# Editing an antibody against a DUF7683 protein

The target is a DUF7683 domain-containing protein from Bacteroidota, or possibly one domain of it. Its binding site spans strands and loops, mixing acidic side chains with aromatic and aliphatic ones.

Target sequence: MNIVREIVAYQKEGDKFIDSVEIDLSIEKLIEILNVNIEDDPGVYLVYEIDKKQFFKLLELAPELSKINFDEGAIYYECSEIK

Starting antibody Fv: VH: QVQLVQSGAEVKKPGASVKVSCKASGYNFRHHEISWVRQAPGQGLEWMGVIDYDGDTAYAQKLQGRVTMTTDTSTSTAYMELRSLRSDDTAVYYCARIQRSRRGVWGQGTTVTVSS VL: DIQMTQSPSSLSASVGDRVTITCRASEDIYKYLSWYQQKPGKAPKLLIYAADKLRTGVPSRFSGSGSGTDFTLTISSLQPEDFATYYCQQFYDLVTFGQGTKLEIK

The predicted pose of the binder on its target:
Amino acid sequence: MNIVREIVAYQKEGDKFIDSVEIDLSIEKLIEILNVNIEDDPGVYLVYEIDKKQFFKLLELAPELSKINFDEGAIYYECSEIK
Amino acid sequence: QVQLVQSGAEVKKPGASVKVSCKASGYNFRHHEISWVRQAPGQGLEWMGVIDYDGDTAYAQKLQGRVTMTTDTSTSTAYMELRSLRSDDTAVYYCARIQRSRRGVWGQGTTVTVSS
Amino acid sequence: DIQMTQSPSSLSASVGDRVTITCRASEDIYKYLSWYQQKPGKAPKLLIYAADKLRTGVPSRFSGSGSGTDFTLTISSLQPEDFATYYCQQFYDLVTFGQGTKLEIK
């Protein structure tokens, strides 16, 4: 099973998809940046809304995120279980 | 709005096959998996399997060998084919996004009736 | 396969009652569990994501709790539109549904 981890942008009003970027960060980095409670989500499989500080940290580690305009949408971390 | 729209009702004889379609709209089909779930009359929900946009699949063990799931990314459409139909395959078949989806989107359902 | 066992299989209640439905997983699924409501002839609707996160638009009388193997769906004050069948669903390792709980008017 291949895990796909993404940063996804949706319109702030409604739920229309704007764009997404696949990221390849370690679980340890994701736990730190997303403030994951590992007793609840040890695999970082749940959805997390991304604030500006978190987005900036992710961008430093994954420059491809420059494709996403943080101010144009509601930004989420999302994960898919199957490849 | 994110929507999953399924093909219409089917009536089949035992031994035939059925192929149900599920068209996604209102979002990028990329990186999104589609599960298929069925429900026999008066019964609970039964997960059949899942396909991702790359075409990778996982099937419920009980259906392995009889089910094939495919996608056509150019039309944002997923397909589920069930072969060698039996009367106990009579059910409503749903496509749904139910793995790691905060939206929980379901198709409207497709009734498949298998009768001699 | 991860088995999901709901309790009770059915229950009768009156408008205004507090209703509790439980779901038990055969192994630790952390918080990888969702709750669904289904009315006759309709597709299921997501109520609770990740054990305790209410889907946008779902009334606040619905709540979820639990982690690990034991999970609870609560309706704090039952309304006429809440008579339906409820399913839990794990998404830790593929997908398994509970057998359902039918909630009927008394």

HC and LC mark the binder's heavy- and light-chain residues, numbered sequentially along each chain. Every structure and binding verdict here is predicted rather than measured.

## Trial 1: HC Y27L + HC S101T

HC Y27, in CDR-H1, grazes target F17, while HC S101, in CDR-H3, has no stable contact. Do these edits enhance predicted binding?

Result: Yes, enhanced, and this becomes the working design.

HC L27 leaves the target, and HC T101 brushes target V47. HC R102 gains a salt bridge to target D15, and HC H31 a hydrogen bond to target E22, so the benefit may be indirect.

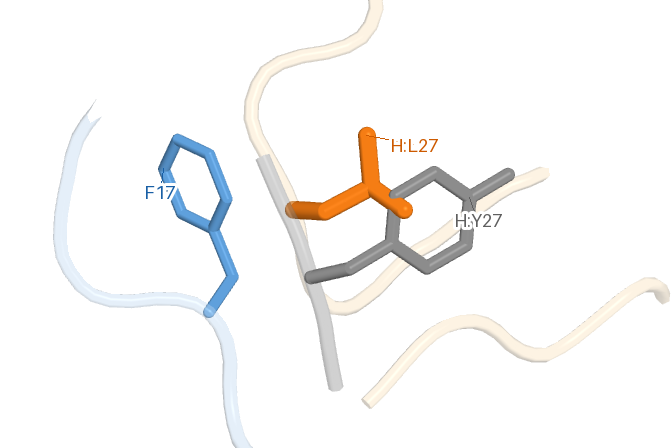
HC Y27L near target F17, with the old side chain gray, the new orange and target residues blue. Throughout, dashed lines are the polar contacts of just the one model drawn; the text counts only contacts that most of the models share.

## Trial 2: HC D56S + LC Y32H

HC D56, in CDR-H2, rests against target K83. LC Y32, in CDR-L1, contacts target Y45 and L46 and hydrogen-bonds to D41 and the G43 backbone. The claim: these edits impair recognition. True?

Result: Not true; predicted recognition stays about steady. The working design stands.

HC S56 still meets target K83. LC H32 keeps target Y45 and L46 but loses the hydrogen bonds, which seem dispensable in this pairing.

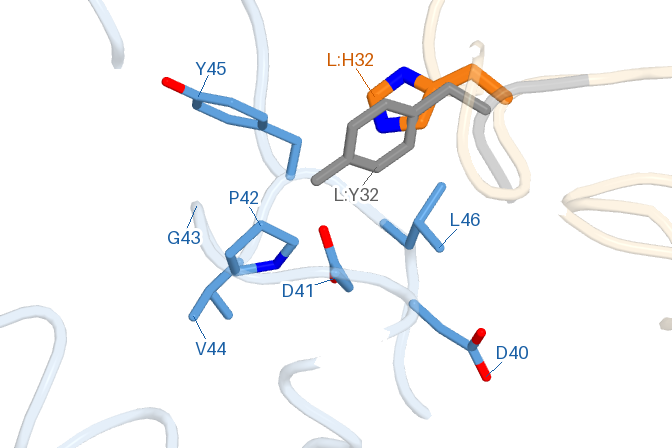
LC Y32H beside target D40 through L46.

## Trial 3: HC R102I + LC Y32M

HC R102, in CDR-H3, lies against target Y10, V47 and Y76 and forms salt bridges with D15 and E78. LC Y32 grips the loop around target D41. Is predicted binding better, or not?

Result: Not. It's far worse.

Both replacements keep some packing but lose their polar bonds. Since histidine at LC 32 sheds the same bonds without evident cost, losing arginine is the likelier cause.

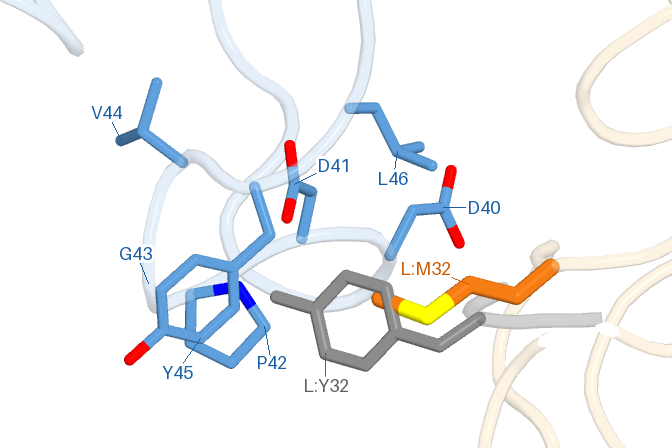
LC Y32M beside target D40 through L46.

## Trial 4: HC R102Y + LC Y30W

HC R102 pairs with target D15 and E78, and LC Y30, in CDR-L1, leans on target D40 and P42. Does this variant gain or lose affinity?

Result: It loses predicted affinity.

The binder shifts. HC Y102 hydrogen-bonds to target Y76, which probably cannot replace the salt bridges, and LC W30 retains only target P42.

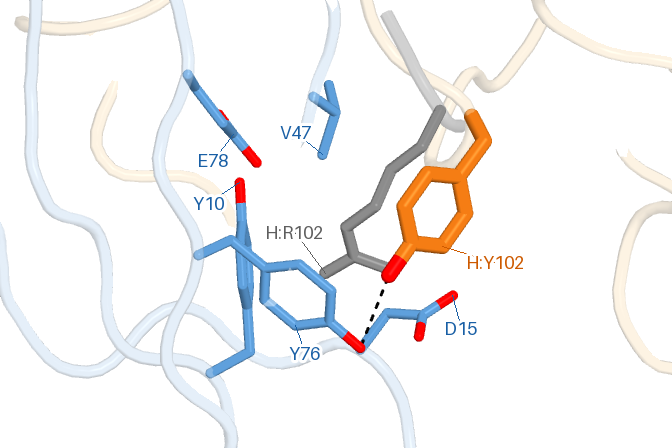
HC R102Y among target Y10, D15, V47, Y76 and E78.

## Trial 5: HC D56G + LC F91P

HC D56 touches target K83, and LC F91, in CDR-L3, sits against target L46. Is predicted binding enhanced?

Result: No, greatly diminished.

Neither new residue holds a contact. Glycine removes a side chain and proline replaces an aromatic ring, so lost packing is plausible, as is altered loop shape.

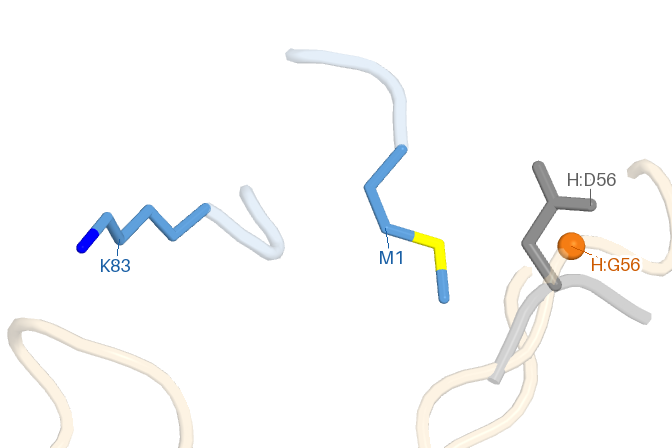
HC D56G with target M1 and K83.

## Trial 6: HC N28S + HC H31L + HC R102V

In CDR-H1, HC N28 contacts target F17, while HC H31 touches target V4 and I82 and hydrogen-bonds to E22 and S80. HC R102 bridges target D15 and E78. Is it true that these edits would impair recognition?

Result: True, predicted recognition is impaired.

HC S28 and HC L31 only skim the target. HC V102 keeps arginine's packing partners without its salt bridges, suggesting that packing alone is insufficient.

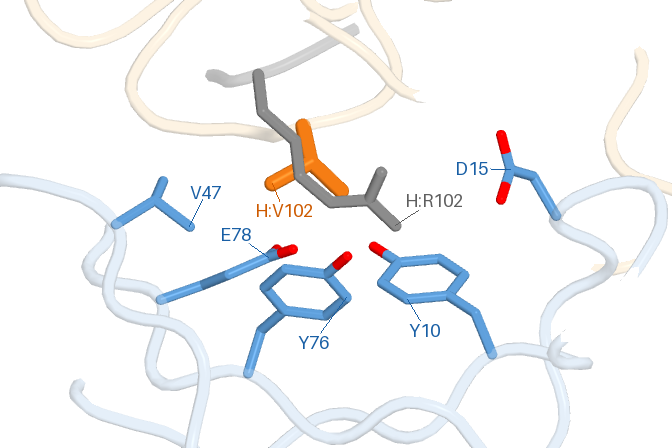
HC R102V among target Y10, D15, V47, Y76 and E78.

## Trial 7: HC H31L + LC K31Y

HC H31 hydrogen-bonds to target E22 and S80. LC K31, in CDR-L1, holds target D40 through a salt bridge and a backbone hydrogen bond. Is predicted binding better afterward?

Result: No, it's far worse.

The variant cannot be placed reliably, so its contacts offer no explanation. Removing a positive charge beside an acidic loop may contribute.

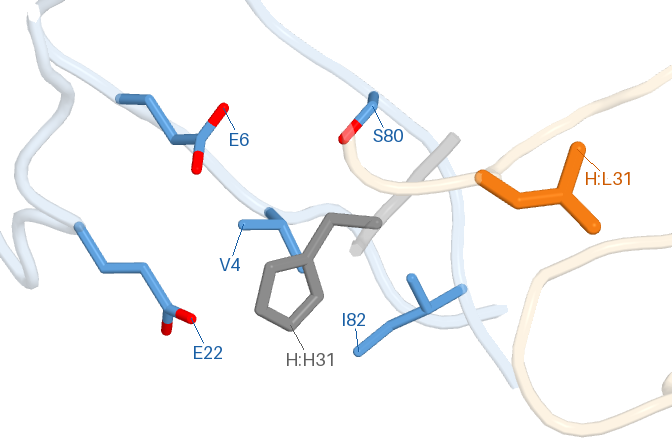
HC H31L overlaid on the working design's pose, near target V4, E22, S80 and I82.

## Trial 8: HC D56F + HC R103L

HC D56 meets target K83, while HC R103, in CDR-H3, only grazes target Y10 and D15. Is affinity gained or lost?

Result: Predicted affinity is gained, and both edits enter the working design.

HC F56 lies against target K83, and HC L103 against target D15. HC G26 and HC R100 gain hydrogen bonds to the backbones of target F17 and C79 respectively, though HC R100 loses its salt bridge to target E81. Phenylalanine may suit lysine's hydrocarbon stem, but neither edit is tested alone.

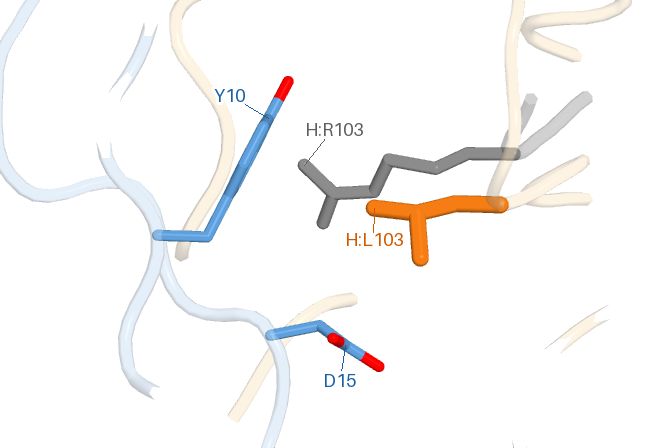
HC R103L near target Y10 and D15.

## Trial 9: HC D52S + HC L103P

HC D52, in CDR-H2, skims the target's E81–K83 tail, and HC L103 contacts target D15. Does this pair enhance predicted binding?

Result: No, it is sharply diminished.

HC S52 settles against target I82, HC P103 loses contact, and HC R100 drops its bond to target C79. Proline may distort CDR-H3, and the lost acid could also matter.

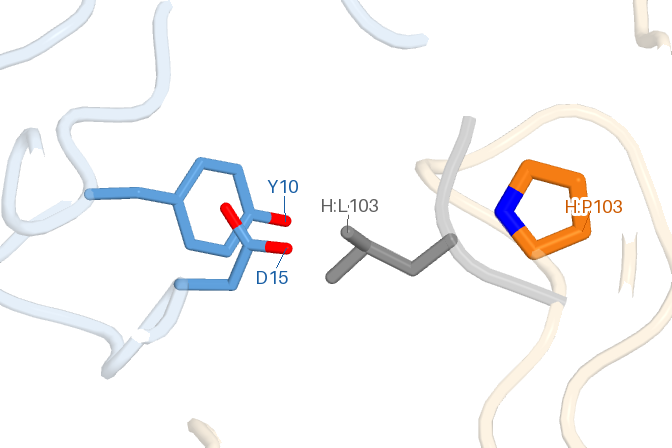
HC L103P near target Y10 and D15.

## Trial 10: HC G26N + HC E33Y + HC D52F

In CDR-H1, HC G26 bonds backbone to backbone with target F17, and HC E33 brushes target S80 and E81. HC D52 skims the tail. The claim: recognition would suffer. True?

Result: True, predicted recognition suffers badly.

HC Y33 and HC F52 pack against target S80 and E81 respectively, but the bonds to the target's F17 and C79 backbones disappear. Glycine may permit a loop shape that asparagine disfavors.

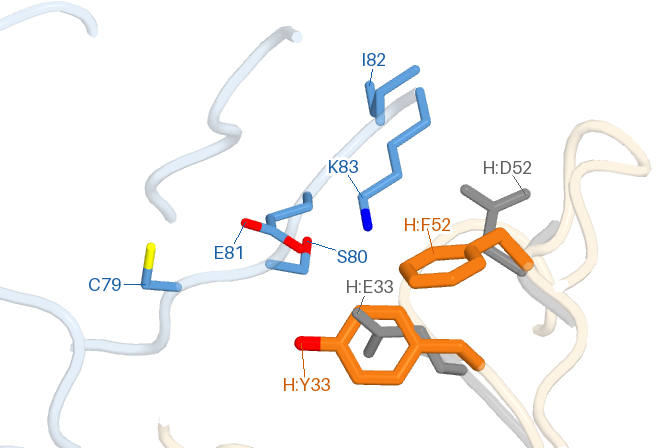
HC D52F + HC E33Y beside target C79 through K83.

## Trial 11: HC N28S + HC R102Y

HC N28 touches target F17. HC R102 covers target Y10, V47 and Y76 and pairs with D15. Is predicted binding better, or not?

Result: Not. It's much worse.

HC S28 keeps its contact. HC Y102 gains a backbone hydrogen bond with target E78 but loses V47 and D15, and HC G26 loses its bond to target F17. The missing charge is again a likely factor.

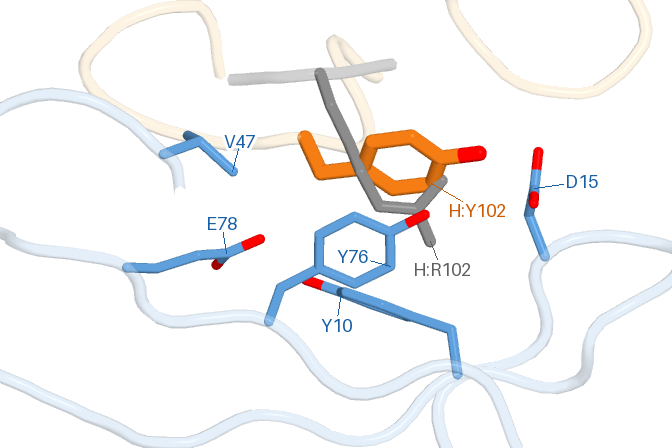
HC R102Y among target Y10, D15, V47, Y76 and E78.

## Trial 12: LC Y30W + LC F91Y

LC Y30 rests on target D40 and P42, and LC F91 on target L46. Does affinity rise or fall?

Result: Predicted affinity falls steeply.

LC W30 adds target E39, but LC Y91 hardly reaches target L46, and LC K31 loses its backbone bond to target D40. The larger side chains may disturb a close fit.

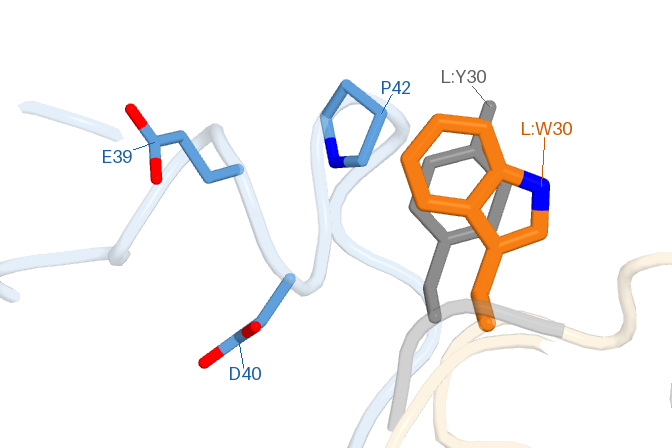
LC Y30W near target E39, D40 and P42.

## Trial 13: HC D52T + HC R102V

HC D52 lightly touches the target's tail, while HC R102 pairs with target D15. Is predicted binding enhanced?

Result: No, heavily diminished.

HC T52 meets target I82. HC V102 keeps target Y10 and Y76 but loses V47 and D15, and CDR-H1 contacts with target F17 drop away. These losses probably outweigh new hydrogen bonds to target E78.

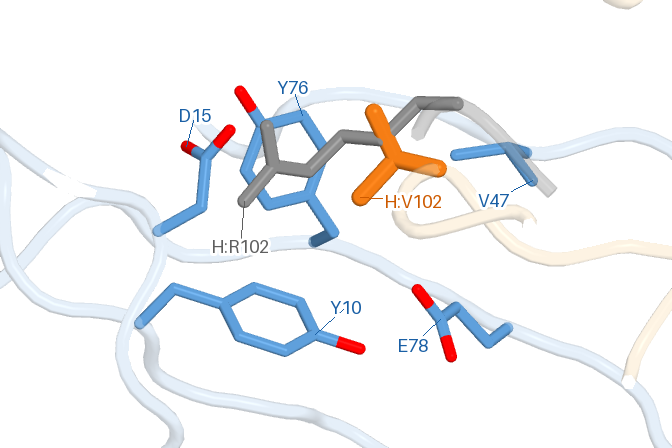
HC R102V among target Y10, D15, V47, Y76 and E78.

## Trial 14: HC H31D + HC H32R + HC D52E

HC H31 contacts target E6 and E22, its neighbor HC H32 has no stable partner, and HC D52 skims the tail. Is it true that these edits would impair recognition?

Result: Not true; predicted recognition improves, making this the working design.

HC R32 forms a salt bridge with target E78 and rests on S80. HC E52 touches only lightly, while HC D54 gains a salt bridge to target K83. These pairings may outweigh the like charges of HC D31 and target E6 sitting close together.

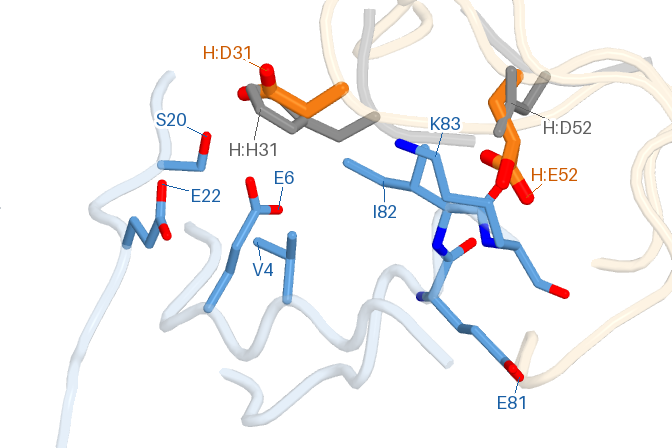
HC H31D + HC D52E with target E6, E22 and E81 through K83.

## Trial 15: HC R100L + LC A50L

HC R100, in CDR-H3, contacts target C79 and hydrogen-bonds to its backbone. LC A50, in CDR-L2, sits against target L46. Does this variant gain or lose affinity?

Result: It loses a great deal of predicted affinity.

No dependable binding arrangement emerges, leaving the cause uncertain. Leucine cannot supply arginine's side-chain hydrogen bonds, and it may crowd alanine's space.

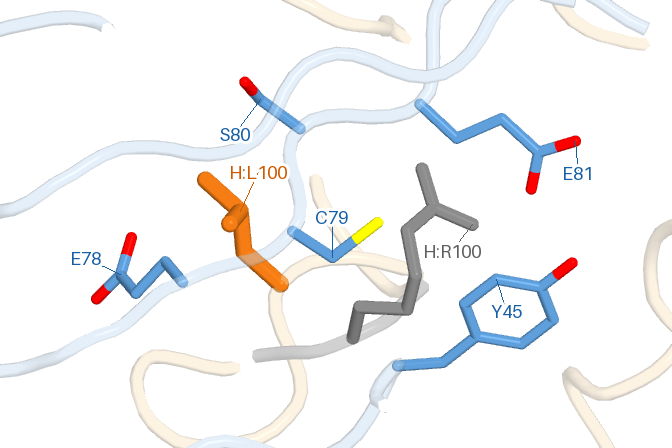
HC R100L overlaid on the working design's pose, near target Y45 and E78 through E81.

## What this target wants

The best design comes from trial 14 and is predicted to bind far better than the start. It carries HC Y27L + H31D + H32R + D52E + D56F + S101T + R103L, with the LC unchanged.

Final sequence: VH: QVQLVQSGAEVKKPGASVKVSCKASGLNFRDREISWVRQAPGQGLEWMGVIEYDGFTAYAQKLQGRVTMTTDTSTSTAYMELRSLRSDDTAVYYCARIQRTRLGVWGQGTTVTVSS VL: DIQMTQSPSSLSASVGDRVTITCRASEDIYKYLSWYQQKPGKAPKLLIYAADKLRTGVPSRFSGSGSGTDFTLTISSLQPEDFATYYCQQFYDLVTFGQGTKLEIK

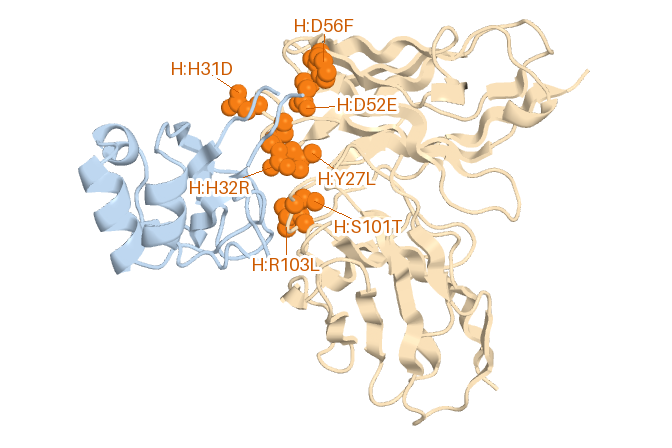
The final complex, with the target pale blue, the binder pale orange and changed side chains as orange spheres.

The predictions favor positive side chains that reach the target's acids: HC R102 at target D15, HC R32 at target E78 and LC K31 at target D40. HC R102 has the most support, since every variant replacing it fares worse, although each carries other edits too.

They also favor keeping HC G26 and HC R100 bonded to the target's backbone, and LC Y32, LC F91 and small LC A50 around target L46. Phenylalanine at HC 56 and leucine at HC 103 are favored as a pair. At HC 52, only the variant keeping an acid improves, which its direct contacts do not explain.

With the same caution about combined edits, the predictions argue against neutral residues at HC 102, proline at HC 103 or LC 91, leucine at HC 31 and tryptophan at LC 30.